The surface this binder covers is built mostly from loops, where exposed leucine, tryptophan, valine and proline side chains lie beside a short strand and several charged residues. It belongs to a bacterial nucleotidyltransferase domain-containing protein.

The target sequence is: MPVRSLTSAVLRWPAREEVLACARRWARALGRRDPVVEEVWCVGSCARGDWGVGSDLDVVVIVGQAPPSPVERRARYEPEGVPVPADLWVYTREEWERLARRSPHVTRRWEAEKLDLLSEGASPTPGRD

The starting design, a three-helix minibinder of 63 residues, is: PSRKELSLDDVKALLERMYAVADSDPAEANRILAEIRRSRLERPVRKEFLRRYREIIEKLEAQ

Predicted starting complex, target first:
Amino acid sequence: MPVRSLTSAVLRWPAREEVLACARRWARALGRRDPVVEEVWCVGSCARGDWGVGSDLDVVVIVGQAPPSPVERRARYEPEGVPVPADLWVYTREEWERLARRSPHVTRRWEAEKLDLLSEGASPTPGRD
Amino acid sequence: PSRKELSLDDVKALLERMYAVADSDPAEANRILAEIRRSRLERPVRKEFLRRYREIIEKLEAQ
């Protein structure tokens, strides 16, 4: 049901499709410049399609290796060029697998809803390393 | 280069300016909104931003 209470003729919030296009552009550039990046996902409301005024982007980056410092991880993997606020989670593959054992409800939910941002972006030739 | 981080006080000031010009200069109001939504916002600041933004929309719709 369309509801005008969170929209205005004056003020604009970007559409889901615009945000996803920006996020894919960023994720593809990241994958090209950083070979340890294995997966980049959108999760949350954008991935589910529950997009509206005030929606933000939730991004998960899975890497083969990463520094232990959260500050350094944010500096390397912070989404850029995205027109809405974004949250970032960075896991190594090992950390993700450990999280899956400790908190399977969380990882199963994200695995089920995730939207792949790298599907065409890391390599021009599918199936090559 | 990372996105500019905004504090709660930064967001409050920008929202006041955005509201003040929303009817007379919608382009500037939207530029201010874009500055906020493209910034890095810690979760508590983001929540307060959205709450205040909704209040502003309600006020504009009531006019």
């Amino acid at each position: 049901m369309p509801v005008r209470s969170l929209t205005s003729a004056v003020l604009r919030w970007p559409a889901r499709e615009e945000v996803l296009a920006c996020a894919r552009r960023w994720a593809r550039a990241l994958g090209r410049r950083d070979p340890v990046v294995e997966e980049v996902w959108c999760v949350g409301s954008c991935a589910r399609g529950d997009w509206g005024v005030g929606s933000d982007l939730d991004v998960v980056v899975i890497v083969g290796q990463a520094p232990p410092s959260p500050v350094e991880r944010r500096a390397r993997y912070e989404p850029e060029g995205v027109p809405v606020p974004a949250d970032l989670w960075v896991y190594t593959r090992e950390e993700w697998e450990r999280l899956a054992r400790r908190s399977p409800h969380v990882t199963r939910r994200w695995e089920a809803e995730k939207l792949d941002l790298l599907s065409e972006g890391a390599s021009p030739t599918p199936g090559r390393d | 280069p990372s996105r500019k981080e905004l504090s709660l006080d930064d967001v409050k000031a920008l929202l006041e300016r955005m509201y003040a010009v929303a009817d007379s200069d919608p382009a500037e109001a939207n530029r201010i909104l874009a500055e906020i939504r493209r910034s890095r916002l810690e979760r508590p600041v983001r929540k307060e931003f959205l709450r205040r933004y909704r209040e502003i929309i309600e006020k504009l719709e009531a006019q």

All structures and outcomes here come from computational predictions of the interface, not from measurement. Each step edits the parent sequence, meaning the best binder so far.

Is weaker binding predicted for Asn30Ile? Yes, the variant is predicted to bind less well. On binder helix 2, Asn30 hydrogen-bonds to the backbone of target Val10 and Arg12 and rests against Leu11. Isoleucine's side chain cannot form those bonds, a likely cause, although the variant cannot be placed reliably on the target. Asn30 stays.

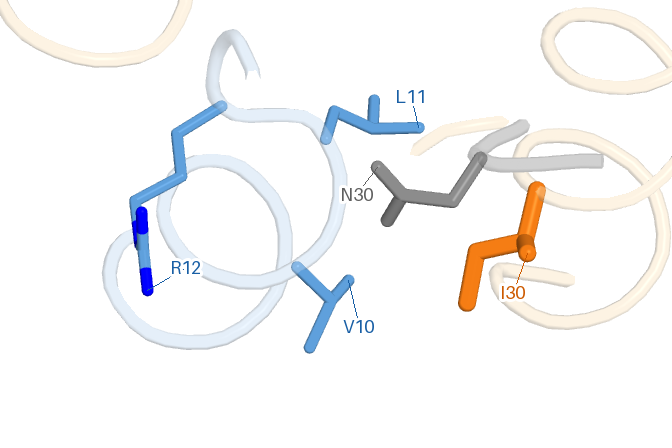
Asn30Ile is shown near target Val10, Leu11 and Arg12, with the old side chain gray, the new one orange and the target's residues blue. Dashes in these pictures mark polar contacts in a single prediction; the text counts only contacts that most of the models share.

If we make Arg37Asp, do we lose affinity? Yes, predicted affinity falls sharply. Arg37, also on helix 2, lies against target Trp13 and Pro14 and hydrogen-bonds to the backbone of Pro83. The variant's placement is uncertain, but short, acidic aspartate probably serves neither role. The edit is dropped.

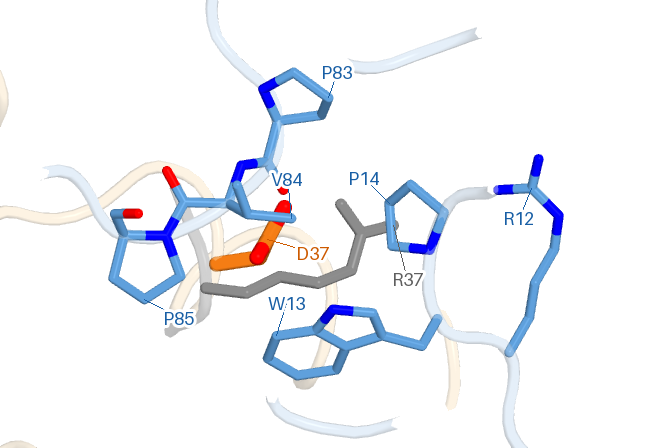
Arg37Asp is overlaid on the parent's pose, beside target Trp13, Pro14 and Pro83.

Does Arg38Thr make the association less stable? No, the modelled association becomes more stable. Both side chains touch target Pro83 from helix 2, and binder Ile57 gains a contact with target Val53. A compact, uncharged residue may be all the proline ring needs. Thr38 enters the parent sequence.

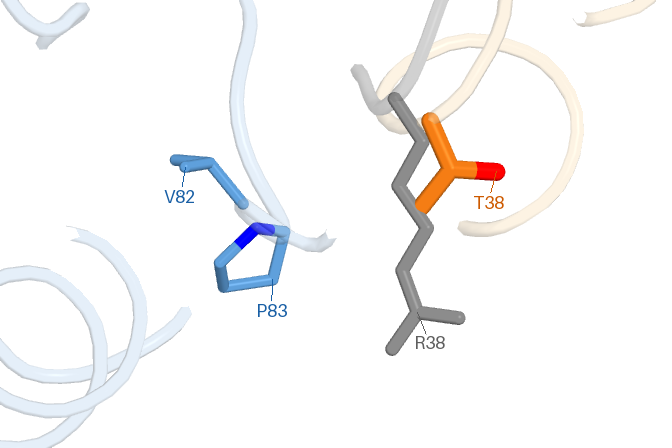
Arg38Thr appears next to target Val82 and Pro83.

Tighter or looser binding after Arg37Ile with Leu50Pro? Much looser, by prediction. Arg37's hydrogen bond is no longer possible, and proline may distort helix 3 where Leu50 covers target Trp13, Gly54 and Asp56. No dependable model of the complex emerges, and this step cannot divide the blame. Neither edit is kept.

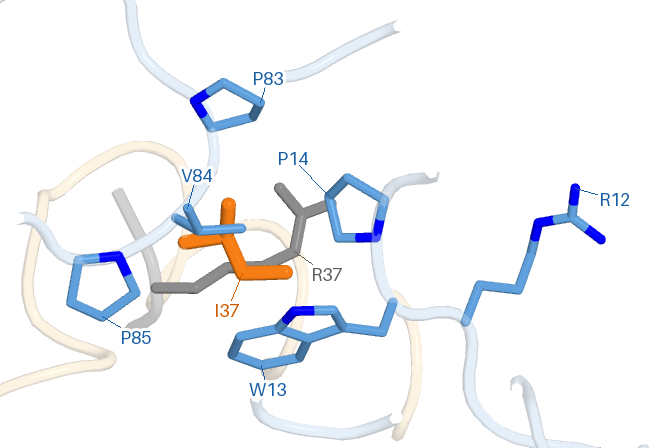
Arg37Ile is superimposed on the parent's pose, near target Trp13, Pro14 and Pro83.

Should we expect Tyr53Phe to bind less well than the parent sequence? No, we should expect far better binding. On helix 3, either ring meets target Leu11, Trp13, Val53 and Gly54, so the contacts alone do not explain the gain. Perhaps tyrosine's hydroxyl is costly to bury in this largely nonpolar patch. Phe53 is carried forward.

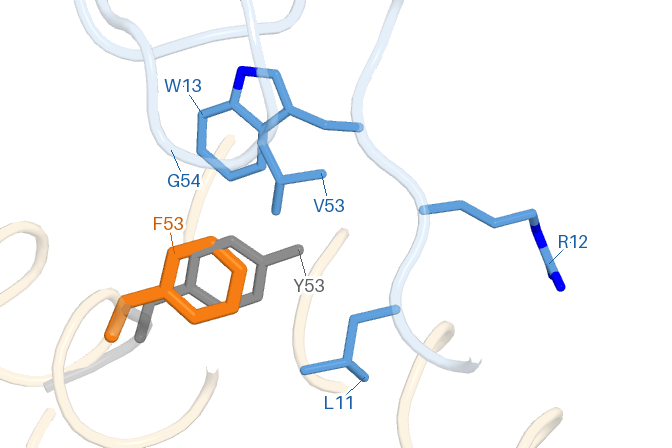
Tyr53Phe sits among target Leu11, Trp13, Val53 and Gly54.

Does making Arg43Ala cost affinity? Yes, computed affinity falls. Arg43, early in helix 3, forms a salt bridge with target Asp87, whereas alanine makes no lasting contact. A new contact between binder Ile57 and target Ser8 apparently cannot make up for the charge pair. Arg43 remains.

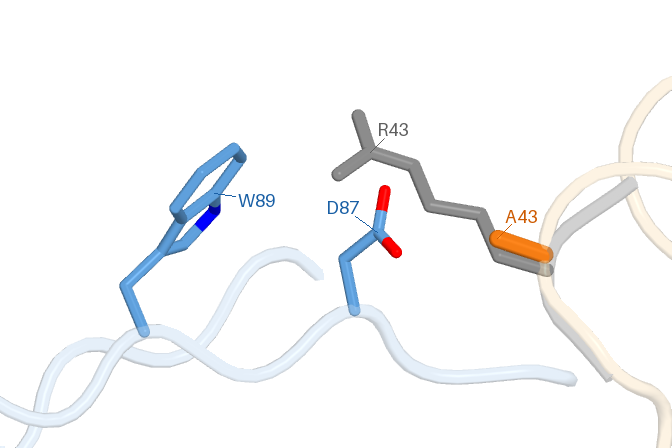
Arg43Ala is drawn with target Asp87 and Trp89.

Is the association less stable with Arg37Ile alone? Yes, it is predicted to be far less stable. Isoleucine still touches target Trp13 and Pro14 and adds Val84, but cannot hydrogen-bond to Pro83. The binder shifts, gaining some contacts while its Asn30 loses the bond to target Arg12 and its Arg43 the bridge to target Asp87. Arg37 seems to hold the whole binder in register, and it stays.

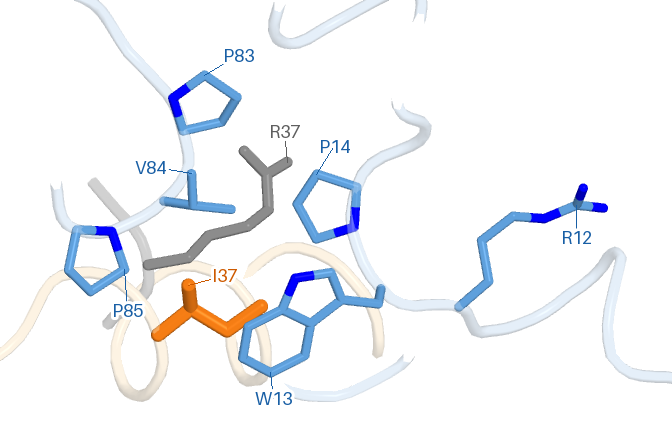
Arg37Ile is shown with target Trp13, Pro14, Pro83 and Val84.

Is binding tighter or looser after Arg46Trp? Far looser, in the model. From helix 3, Arg46 runs along target Pro85, Ala86 and Asp87, bonding to the Ala86 backbone and pairing with the Asp87 charge. Tryptophan keeps only Pro85, which binder Phe49 stops touching. The rigid ring may be too bulky to follow the strand, and the edit is discarded.

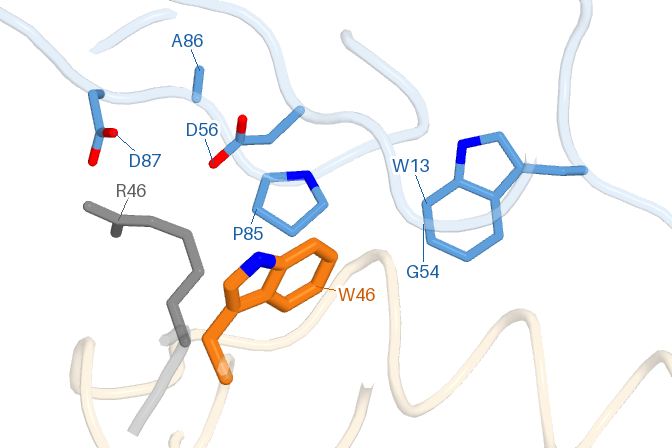
Arg46Trp appears beside target Pro85, Ala86 and Asp87.

Would one expect poorer binding from Met18Leu with Arg37Val? Yes, much poorer binding is predicted. Met18 on helix 1 touches target Leu11 in the parent, while the variant's contacts are uncertain. Valine lacks Arg37's reach and hydrogen bonding, which could suffice as an explanation, but Leu18's share is unknown. The parent sequence is unchanged.

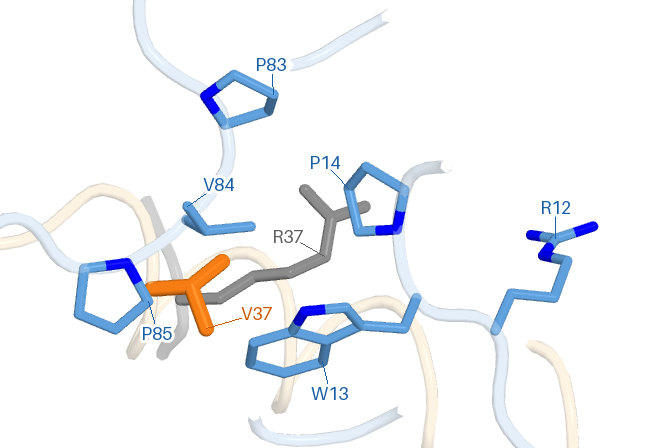
Arg37Val is pictured near target Trp13, Pro14 and Pro83.

If we make Asp23His and Ile57Val, do we lose affinity? No, we are predicted to gain it. Position 23 on helix 1 only grazes target Val10 with either residue, while position 57 on helix 3 trades target Leu11 and Val53 for Leu6. The altered packing or the removed negative charge could be responsible, and neither is isolated. Both edits join the parent sequence.

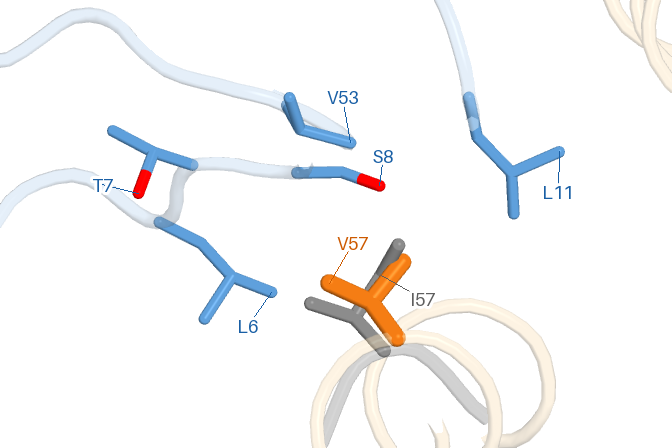
Ile57Val is drawn with target Leu6, Leu11 and Val53.

Does Phe49Leu destabilize the association? Yes, modelled stability drops greatly. Phe49 on helix 3 spans target Trp13 and Pro85, and leucine holds on to neither. Binder Leu50 also loses target Trp13 and Asp56, while helix 2 contacts rearrange. A broad aromatic face seems necessary to fill this space, so Phe49 is retained.

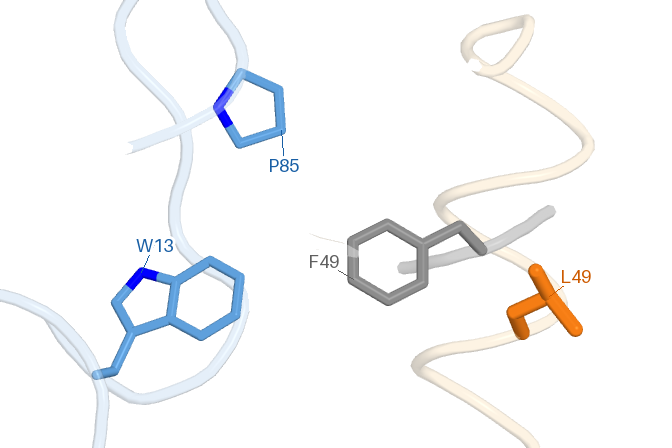
Phe49Leu is shown alongside target Trp13 and Pro85.

Tighter or looser after Ser2Pro? Neither, really, as predicted binding is about the same. In the binder's opening loop, neither residue engages the target consistently. Binder Arg40 gains a salt bridge to target Glu78 but also nears the positive target Arg74, effects that may cancel. Ser2 stays.

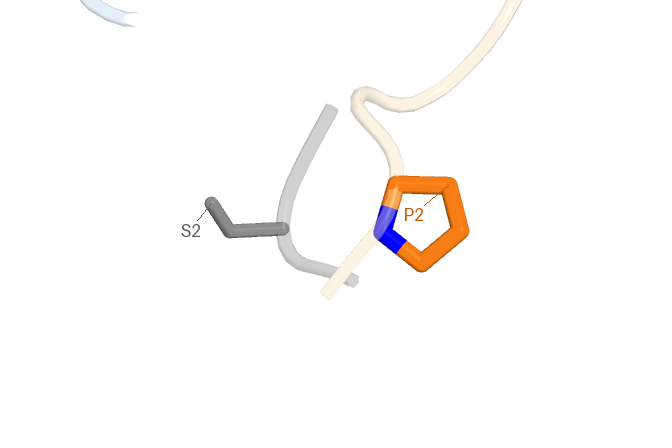
Ser2Pro is shown with the old binder laid onto the new pose and no target residue close enough to draw.

Should Arg37Tyr with Phe53Ile be expected to bind less well? Yes, weaker binding is predicted. Tyr37 lies against target Trp13, Pro14 and Pro85 without arginine's bond to Pro83. Ile53 loses target Trp13 and merely brushes Leu11, Val53 and Gly54. Either the missing bond or the thinner packing could matter, and both edits are dropped.

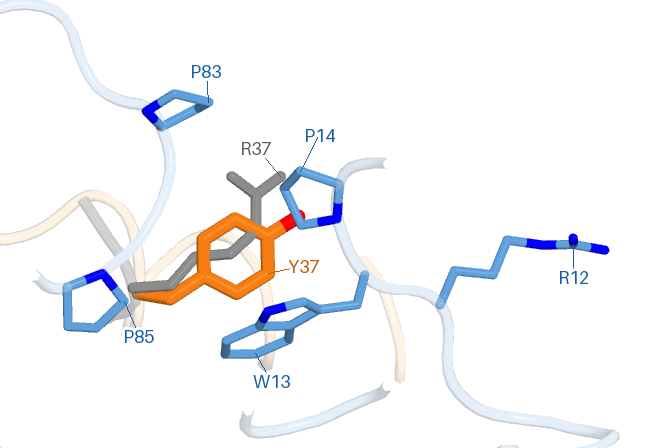
Arg37Tyr appears with target Trp13, Pro14, Pro83 and Pro85.

Do we give up affinity with Arg46Met? No, computed affinity rises. In this parent, Arg46 forms salt bridges with target Asp56 and Asp87. Methionine forgoes them and lies along target Pro85, Ala86 and Asp87, while binder Arg40 picks up target Glu78. A slim, flexible chain may fit the strand without the cost of burying a charge. Met46 enters the parent sequence.

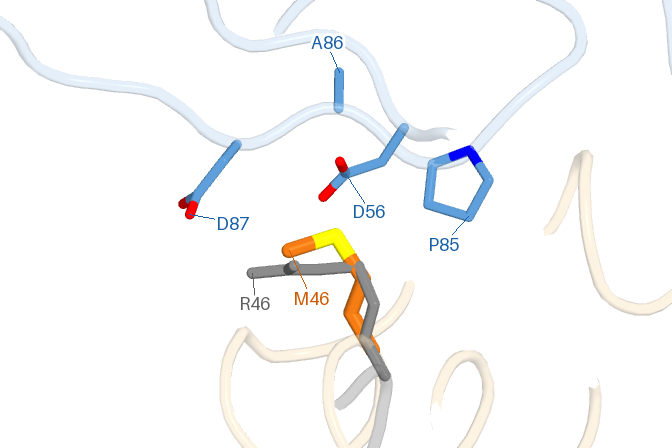
Arg46Met is pictured with target Asp56, Pro85, Ala86 and Asp87.

Does Ser2Met make the association less stable? No, predicted stability is about the same. Like serine, methionine finds no persistent partner on the target, suggesting that this loop position lies outside the interface. The edit is not adopted.

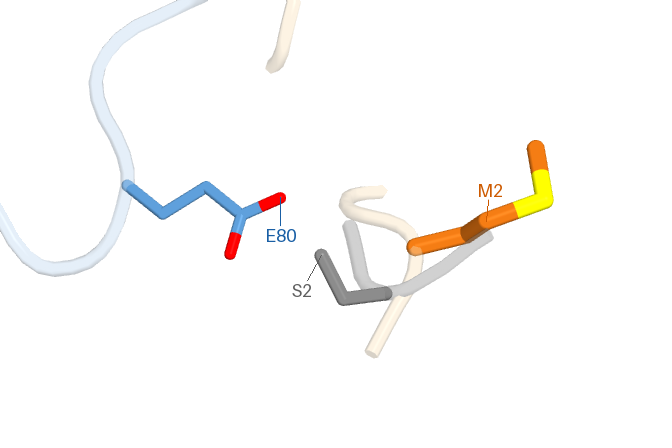
Ser2Met is drawn with target Glu80.

Tighter or looser binding after Met46Phe with Arg54Leu? Much looser, the model predicts. Phe46 keeps target Pro85 but loses Ala86 and Asp87, as tryptophan does. On helix 3, Leu54 touches target Val53, replacing arginine's contact with Leu6 and its hydrogen bond to the Gly54 backbone. Both edits plausibly contribute, and neither is kept.

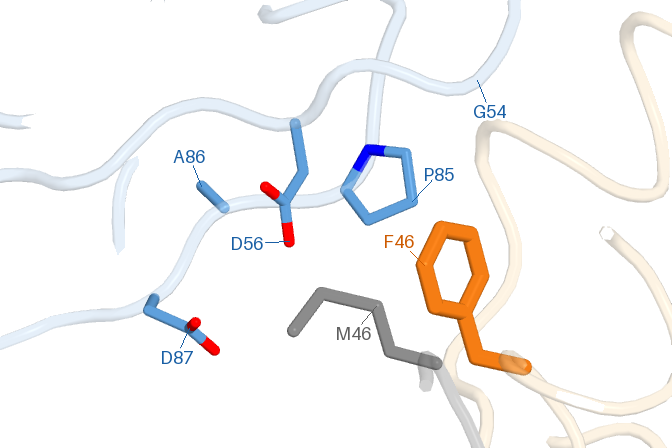
Met46Phe is shown near target Pro85, Ala86 and Asp87.

Is Glu42Ser with Met46Arg expected to bind less well than the parent sequence? Yes, weaker binding is predicted. In the loop before helix 3, serine gives up Glu42's salt bridge to target Arg74. Arg46 bonds to target Ala86 and Asp87, yet the earlier single edit favors methionine here, so serine's own cost is unclear. The parent sequence stands.

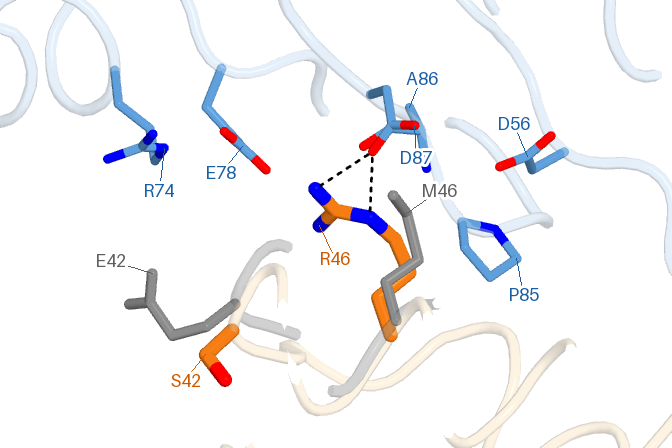
Met46Arg and Glu42Ser appear with target Arg74, Pro85, Ala86 and Asp87.

The best design overall carries Asp23His, Arg38Thr, Arg46Met, Tyr53Phe and Ile57Val, and is predicted to bind far better than the start.

Its sequence is: PSRKELSLDDVKALLERMYAVAHSDPAEANRILAEIRTSRLERPVMKEFLRRFREIVEKLEAQ

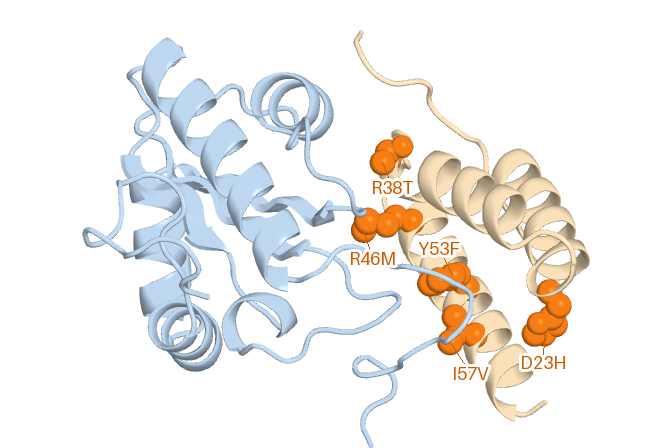
The whole final complex shows the target in pale blue and the binder in pale orange, with side chains that differ from the start as orange spheres.

What, then, does this target want from a binder? The predictions favor nonpolar cover over target Leu11, Trp13 and Pro85, with phenylalanines at binder positions 49 and 53 and a flexible methionine at 46 along the strand. They also favor well-placed polar anchors: binder Asn30 and Arg37 for the target's backbone, and binder Arg43 for target Asp87. Compact threonine suits position 38, His23 and Val57 are supported only as a pair, and position 2 appears indifferent. They disfavor replacing Arg37, stripping the other anchors, putting aromatic rings at 46, shrinking Phe49, restoring the hydroxyl at 53 and, probably, placing proline within helix 3.